# Designing a minibinder against AhpD

The chemical problem at this site is a surface that mixes greasy, polar and charged groups. Exposed methionines on a loop lie near a tyrosine, an asparagine and a histidine on helices, with acidic and basic side chains around them. A partner has to cover the nonpolar parts while compensating any polar group it shuts away from water.

The target is the alkyl hydroperoxide reductase AhpD from Bacteroidota, or possibly one domain of it: MTTLSAPNQLLEDASSRYLRDMRVNLNSIFELENINKKEAALLGVAIAANGRNERTLSYFTEAAREHGATTEEIGDAVACASLLSANNVLYRFRHFTEKDTYEQLPARIKMNIMMNPVLGKEFFELVSLAVSAVNGCERCVKAHEASLLQLGTREERIFESIRVAAIVESVNKVF

The starting design is a 65-residue minibinder: KGEELTRRAEGLREEMRLAGDKPVVYFMDHVLGALEDEDGDATVEQIQAYLRSLPFPSVQAFLRQ

Predicted structure:
Amino acid sequence: MTTLSAPNQLLEDASSRYLRDMRVNLNSIFELENINKKEAALLGVAIAANGRNERTLSYFTEAAREHGATTEEIGDAVACASLLSANNVLYRFRHFTEKDTYEQLPARIKMNIMMNPVLGKEFFELVSLAVSAVNGCERCVKAHEASLLQLGTREERIFESIRVAAIVESVNKVF
Amino acid sequence: KGEELTRRAEGLREEMRLAGDKPVVYFMDHVLGALEDEDGDATVEQIQAYLRSLPFPSVQAFLRQ
């Protein structure tokens, strides 16, 4: 059992094979090879905030603090989820419409946090990618993946961050 | 803030838009947003450091000008 006790209790109380899989998956994100426990918790914070699930957010905030995250790092993960959600709307719209006018018009979304993130450049990009994947913004995913690969981030680390996002999103749906 | 940097960054964004380089346009939107935000907490120096951190050849060539 990991540090996430309340969602696991709910899932076990439901007593189904489907929900058992969700419990096993939730525990697994803290045992990854290329994403440490602090990073898994901070990714969980971002995805929970993105899904507006207060119970999941509270759990991952506590897990992040338990694994040494600062208040500033937790805040940065929440802010990243919020601001990338705005990007995810705008760039999906531009992608869907394919109109030159919308490509030319300035975005005018404040993203100062991206300039010098508390989470650091590489991990901020991982969180940005994960949020964007959940929200289905192909252009955002491609941009952040390109940035990560150019920074030297291993593909296994990228994929594990996506696995964390997928699992946390599944918990957001039931908890 | 940084009027000359802003004009140059706008030029790079337009060049990359016409070339179809979606990732560079994506990141340059955020650079331009920070430059346009006179009251934002990102300084010109921090924005320049961010640009140096972008791993795209077109951005690095831009910085060498």

All structures and effects on binding here are computed, from a model's judgment of each predicted interface, and none is measured. Each step changes the parent, the best design up to that point. The binder lays its second helix across the site, flanked by its first and third helices and the connecting loops.

## The acidic edge and the central helical face

Step 1. It would seem that Arg17Phe/Ala42Ile leaves predicted affinity about where it was, and the parent stays. In the binder's first helix, Arg17 forms a salt bridge with target Asp100 and lies against Glu103 and Gln104. Phenylalanine covers the same residues without the charge pair, while isoleucine at loop position 42 keeps alanine's contacts with target Asn112 and Met115. The salt bridge appears dispensable in this combination, perhaps because water already competes for those charges.

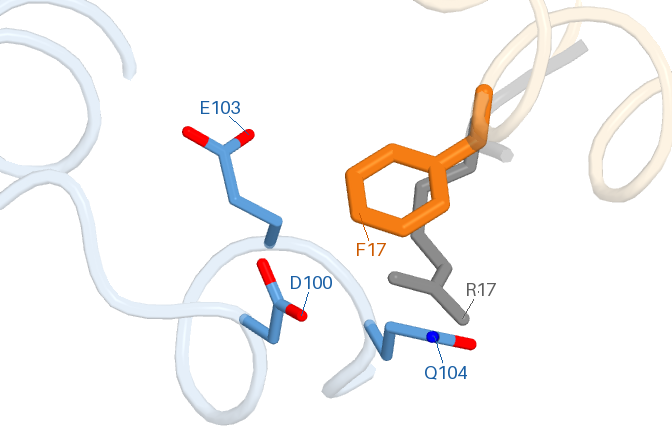
Arg17Phe beside target Asp100, Glu103 and Gln104, with the old side chain gray, the new one orange and target residues blue. In every panel, a dashed line is a polar contact in that particular model; the text counts only contacts that most of the models share.

Step 2. Introduced into the binder, Tyr26Met/Tyr50Met gives a predicted affinity that is severely compromised. Tyr26, on the second helix, hydrogen-bonds to target Asn87 and His144 while resting against Tyr91, Cys140 and Ala143. Methionine keeps the latter contacts but loses the hydrogen bonds. On the third helix, Met50 still meets target Met114 and Met115. The missing tyrosine hydroxyl at 26 is a plausible cause, although the paired change cannot establish it.

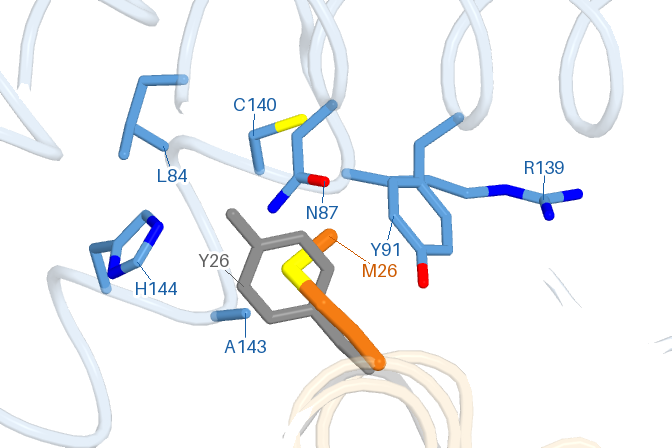
Tyr26Met among target Asn87, Tyr91, Cys140, Ala143 and His144.

Step 3. His30Tyr/Tyr50Val may render the binder far less potent than the parent in the prediction. Tyrosine at 30, in the second helix, preserves histidine's hydrogen bond to target Asn87 and its contacts with Met111 and Met114. Val50 still touches target Met115 but no longer reaches Met114. Either crowding at 30 or reduced cover at 50 could be responsible.

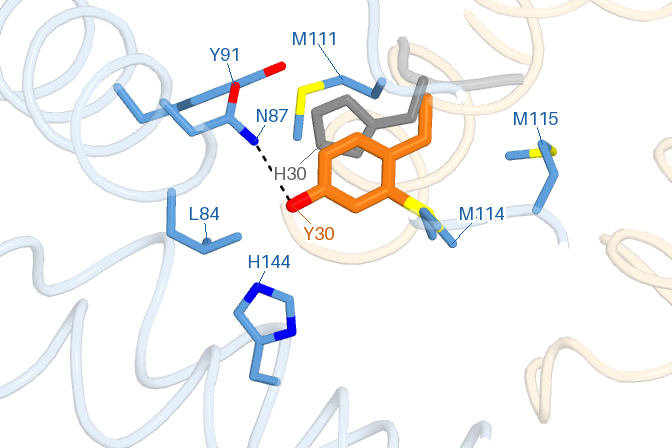
His30Tyr near target Asn87, Met111 and Met114.

Step 4. The Phe27Asn/Asp29Trp variant is predicted to be a much worse binder than the parent. It has no reliably modelled placement, so only the old contacts can be read. On the second helix, Phe27 covers target Glu125, Ala143, His144 and Ser147, while Asp29 hydrogen-bonds to target Tyr91 and pairs with Arg94. Removing a nonpolar ring and replacing a small acid with a bulky indole could each disturb docking.

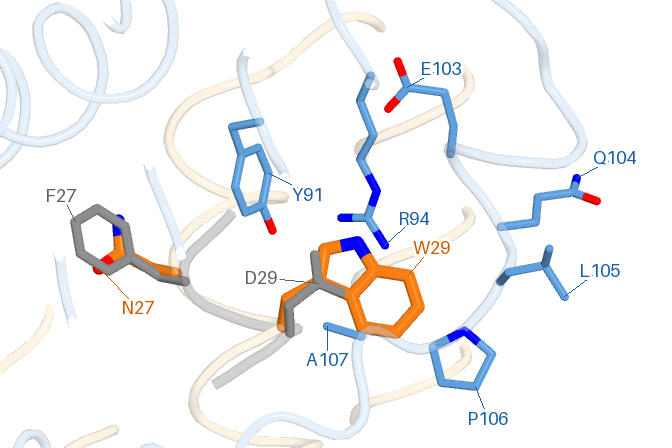
Phe27Asn/Asp29Trp, shown with target Tyr91, Arg94 and residues Glu103 through Ala107.

## The ends of the second helix and the methionine patch

Step 5. Predicted binding after Pro23Asn/Glu38Pro improves, and this variant becomes the parent. Asn23, early in the second helix, touches target Ala143 as proline did, and loop position 38 has no persistent target contact before or after. Elsewhere, binder Gly33 gains a hydrogen bond from backbone to backbone with target Met111. Proline may stiffen the loop, or asparagine may let the helix settle differently, but neither can be credited alone.

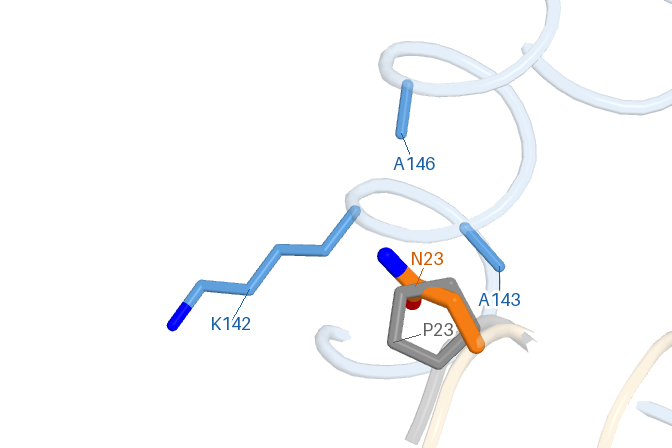
Pro23Asn beside target Lys142, Ala143 and Ala146.

Step 6. Introducing Gln46Leu lowers the binder's predicted affinity. Gln46, in the third helix, rests against target Asn116, and leucine keeps that contact while adding Met115. However, the backbone bond between binder Gly33 and target Met111 disappears. The extra nonpolar contact may come at the cost of the neighboring loop's fit.

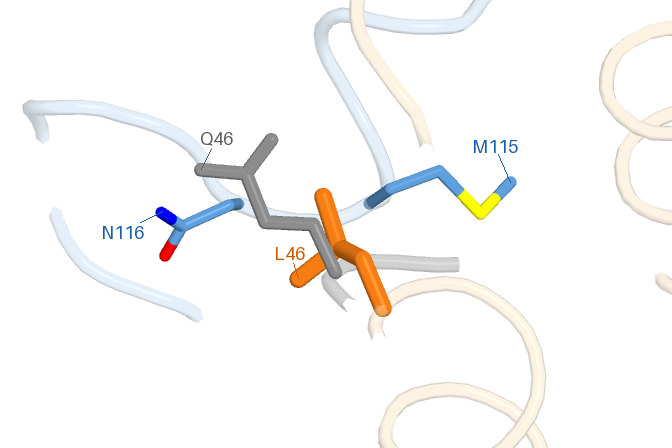
Gln46Leu next to target Met115 and Asn116.

Step 7. It would seem that Lys22Arg/His30Ile leaves predicted affinity essentially unchanged, so the parent is retained. Position 22, at the start of the second helix, still holds a positive charge near target Arg139. Ile30 gives up the hydrogen bond to target Asn87 but remains against Met111 and Met114. A nonpolar fit to these methionines may make up for the lost bond.

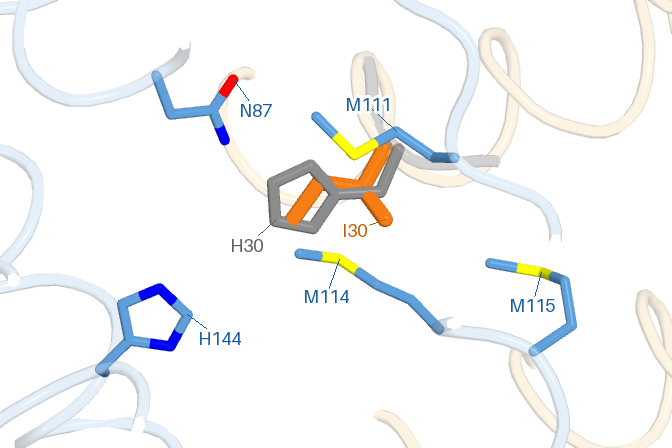
His30Ile near target Asn87, Met111 and Met114.

Step 8. Introduced into the binder, His30Gln/Tyr50Phe gives an improved predicted affinity, and both changes are carried forward. Gln30 keeps the methionine contacts and the hydrogen bond to target Asn87, and adds one to Tyr91. Its flexible amide, able to both donate and accept, suits this polar pair. Phe50 covers target Met114 and Met115 as tyrosine did, without a hydroxyl to accommodate. Either change could supply the gain.

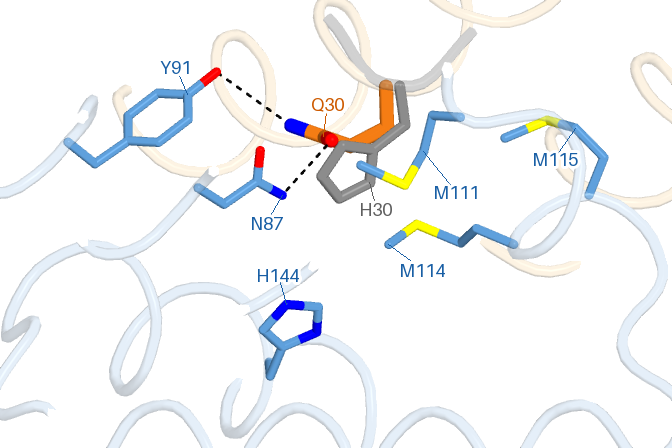
His30Gln among target Asn87, Tyr91, Met111 and Met114.

## The loop around target Asn112

Step 9. Glu36Asp/Asp37Trp may render the binder much less potent, according to the prediction. At the end of the second helix, the shorter Asp36 preserves the salt bridge to target Arg108. In the following loop, Trp37 still touches target Lys110 but loses aspartate's hydrogen bond to Asn112. That loss, along with removal of an acid beside a lysine, is the more evident explanation, though it is not isolated.

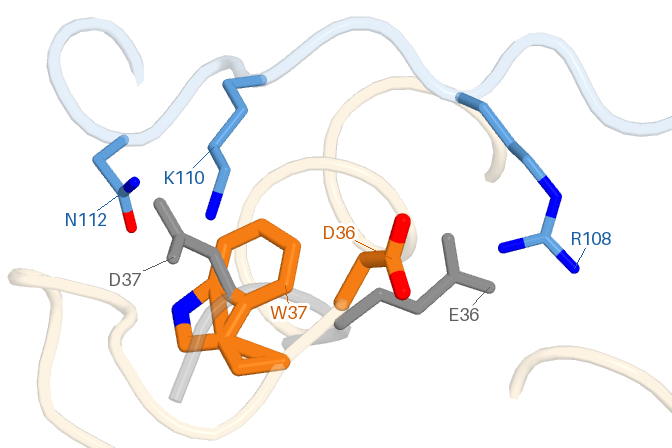
Glu36Asp/Asp37Trp beside target Arg108, Lys110 and Asn112.

Step 10. The Gly40Gln variant is a worse predicted binder than the parent. Gly40, in the binder's loop, only grazes target Asn112, and glutamine finds no lasting partner. Nearby, the binder loses the Gly33 bond to target Met111, the Ala34 contact with Asn112 and the Glu36 salt bridge to Arg108. Glycine probably permits a backbone shape that positions these neighbors.

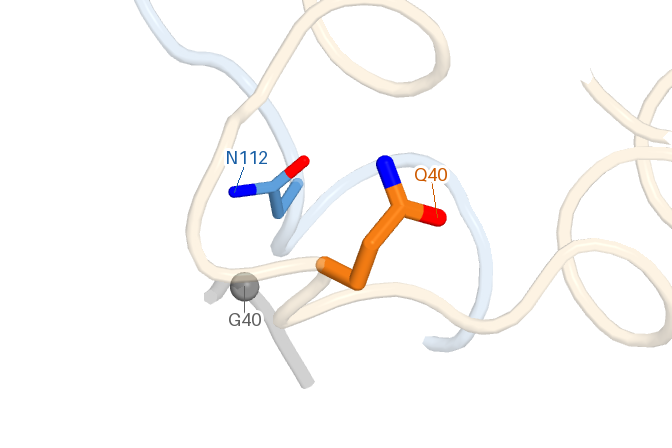
Gly40Gln near target Asn112.

## The central face and the methionine patch revisited

Step 11. Predicted binding after Tyr26Thr deteriorates sharply. Threonine still touches target Tyr91 and Ala143, but loses Cys140 and the hydrogen bonds to Asn87 and His144. Binder Gln30 also loses its bonds to target Asn87 and Tyr91. This single change shows how much depends on position 26, and suggests that a hydroxyl is useful there only on a side chain long enough to deliver it.

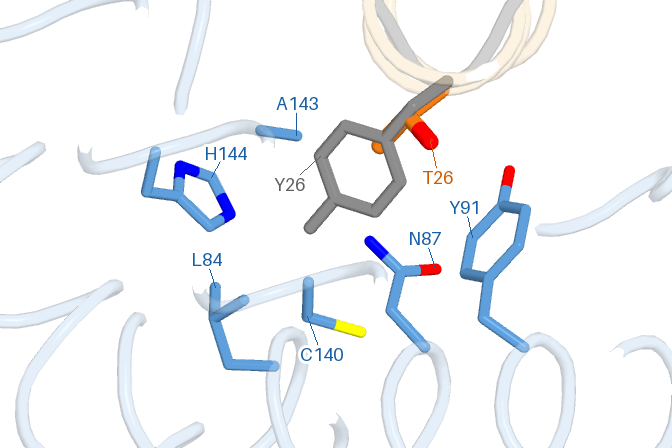
Tyr26Thr among target Asn87, Tyr91, Cys140, Ala143 and His144.

Step 12. Introducing Tyr26His/Phe27Trp lowers the computed affinity. His26 keeps a ring against target Tyr91, Cys140 and Ala143, but makes no hydrogen bond to Asn87 or His144. Trp27 retains target Ala143, His144 and Ser147 while losing Glu125. The decline is milder than with threonine, so a ring at 26 may preserve part of the fit, although the accompanying tryptophan clouds the comparison.

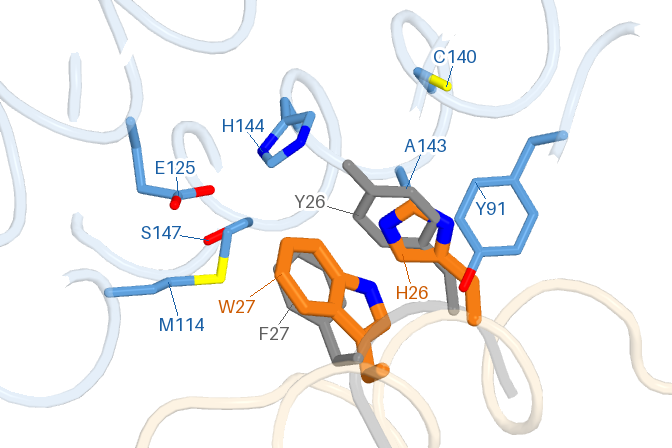
Tyr26His/Phe27Trp with target Tyr91, Glu125, Cys140, Ala143, His144 and Ser147.

Step 13. It would seem that Val31Ile/Ala42Leu leaves predicted affinity far lower. On the second helix, Ile31 presses on target Met115, which valine only brushed. Leu42 still touches target Asn112 and Met115, but the backbone hydrogen bond from position 42 to Asn112 is gone, as is the bond from binder Gly33 to target Met111. The combined bulk may push the loops apart. Isoleucine at 42 was tolerated on the earlier parent, so size at that position alone is an incomplete explanation.

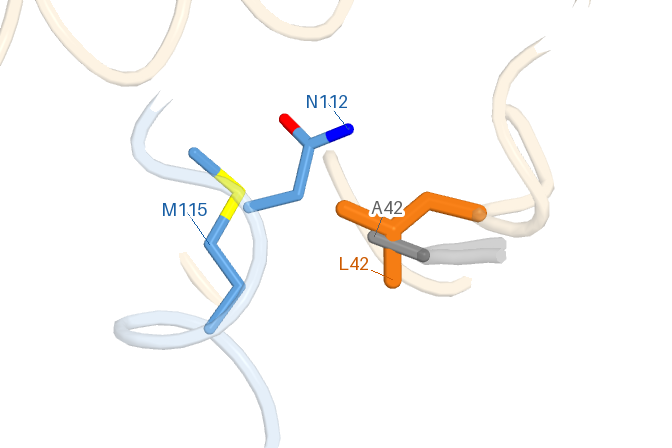
Ala42Leu beside target Asn112 and Met115.

Step 14. Introduced alone, Phe50Val gives a predicted affinity that is badly compromised. Phenylalanine spans target Met114 and Met115, whereas valine reaches only Met115, and binder Gln30 loses contact with target Met111. Aromatic rings pair well with methionine's polarizable sulfur, and a short branched side chain probably leaves this patch underfilled. Valine could therefore account for much of the loss in step 3.

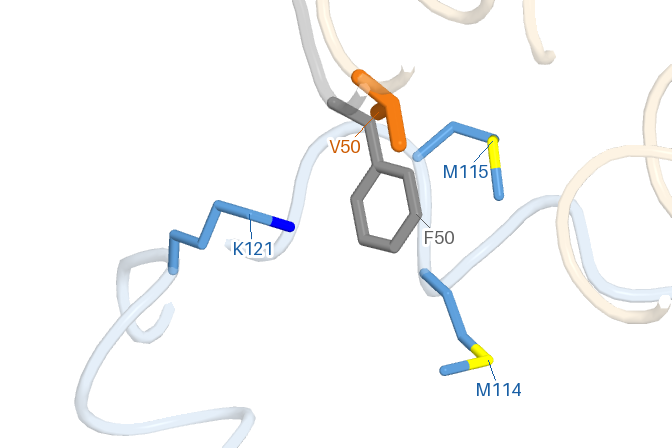
Phe50Val near target Met114, Met115 and Lys121.

## The rim at target Gln150 and the charged flank

Step 15. Pro55Lys may render the binder more potent, as modelled, and the variant becomes the parent. In the loop after the third helix, Pro55 rests against target Gln150. Lysine keeps that contact and adds a hydrogen bond involving the backbone, while binder Phe56 now also meets Gln150. Replacing proline frees a backbone NH and loosens the loop, which may matter more than the new charge, since no salt bridge appears.

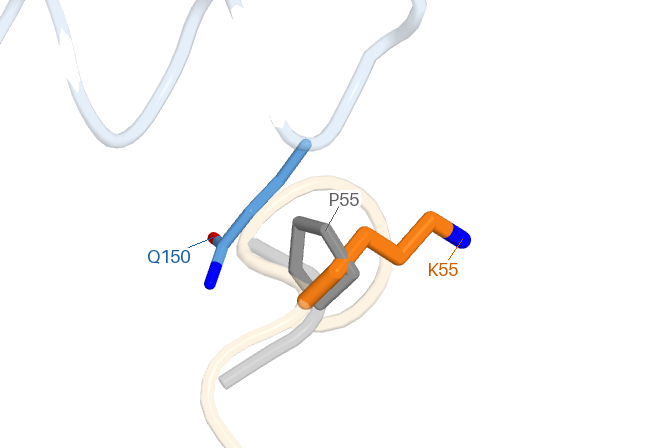
Pro55Lys beside target Gln150.

Step 16. The Asp29Lys/Leu54Ile variant is predicted to bind far worse than the parent. Lysine gives up aspartate's hydrogen bond to target Tyr91 and puts a positive charge beside Arg94, its former salt-bridge partner. It pairs with target Glu103 instead, while binder Arg13 loses its bond to that residue's backbone and Arg17 loses its salt bridge to target Asp100. Loop position 54 has only marginal contacts in either form, making charge reversal the likelier cause.

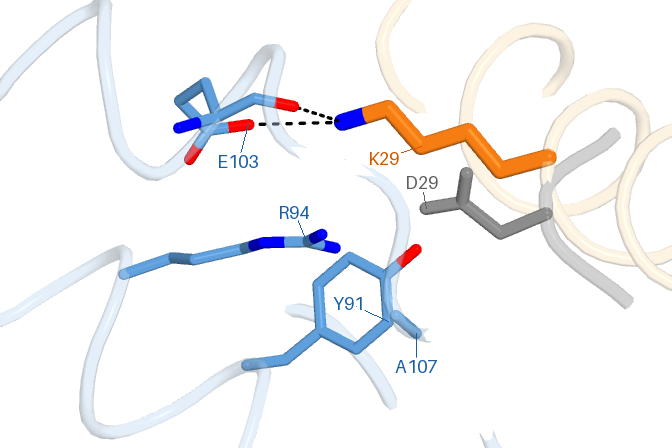
Asp29Lys among target Tyr91, Arg94, Glu103 and Ala107.

Step 17. Predicted binding after Asn23Leu/Asp29Met deteriorates greatly. Leu23 keeps target Ala143 and adds Lys142, but Met29 merely skims Tyr91, Arg94 and their neighbors, without aspartate's hydrogen bond or salt bridge. Binder Arg13 again loses its bond to target Glu103. Although leucine may contribute, the pattern suggests that this spot needs the carboxylate and that avoiding repulsion is insufficient.

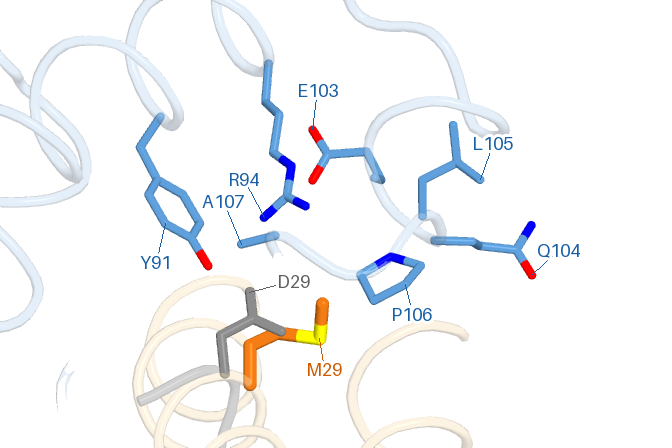
Asp29Met near target Tyr91, Arg94, Glu103, Leu105 and Pro106.

Step 18. Introducing Asp37Ile/Phe56Leu greatly lowers predicted affinity. Like tryptophan earlier, Ile37 touches target Lys110 but offers no hydrogen bond to Asn112, and binder Ala42 loses its backbone bond to Asn112 too. Leu56 makes only glancing contact with target Gln150, where phenylalanine covered it and Ala146. Both loops lose contacts, so the cost cannot be assigned to either.

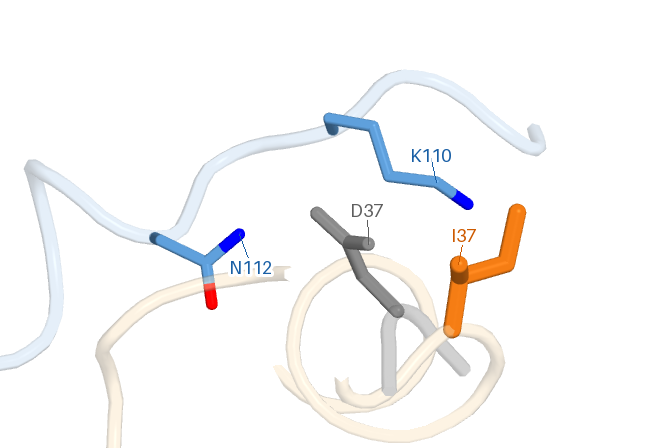
Asp37Ile beside target Lys110 and Asn112.

## The whole interface

The best design is the parent from step 15, carrying Pro23Asn/His30Gln/Glu38Pro/Tyr50Phe/Pro55Lys. Its interface is modelled with confidence, and it is predicted to bind far better than the start.

Its sequence is: KGEELTRRAEGLREEMRLAGDKNVVYFMDQVLGALEDPDGDATVEQIQAFLRSLKFPSVQAFLRQ

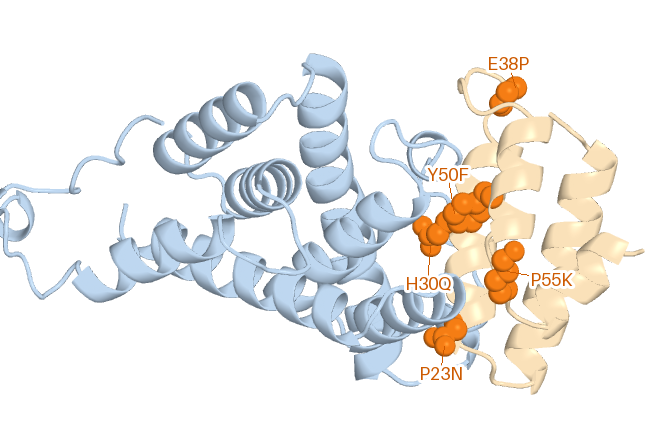
The final complex, with the target pale blue, the binder pale orange and side chains that differ from the start as orange spheres.

The predictions favor a tyrosine at binder position 26, long enough to reach target Asn87 and His144, and an aromatic ring at 50 spanning target Met114 and Met115. Single changes support both positions. Evidence from paired changes favors a small acid at 29 for target Tyr91 and Arg94, aspartate at 37 for Asn112, and phenylalanines at 27 and 56 along the target helix bearing Ala143 and Gln150. Glutamine at 30 suits the boundary between polar residues and methionines, although isoleucine was tolerated there.

Backbone fit also appears to matter. The predictions favor glycine at 40, glutamine over leucine at 46, lysine over proline at 55, and Asn23 together with Pro38. They weigh against shortening the aromatic anchors, replacing the acids at 29 and 37 with nonpolar groups, placing a positive charge at 29, and adding bulk that breaks the backbone hydrogen bonds to target Met111 and Asn112.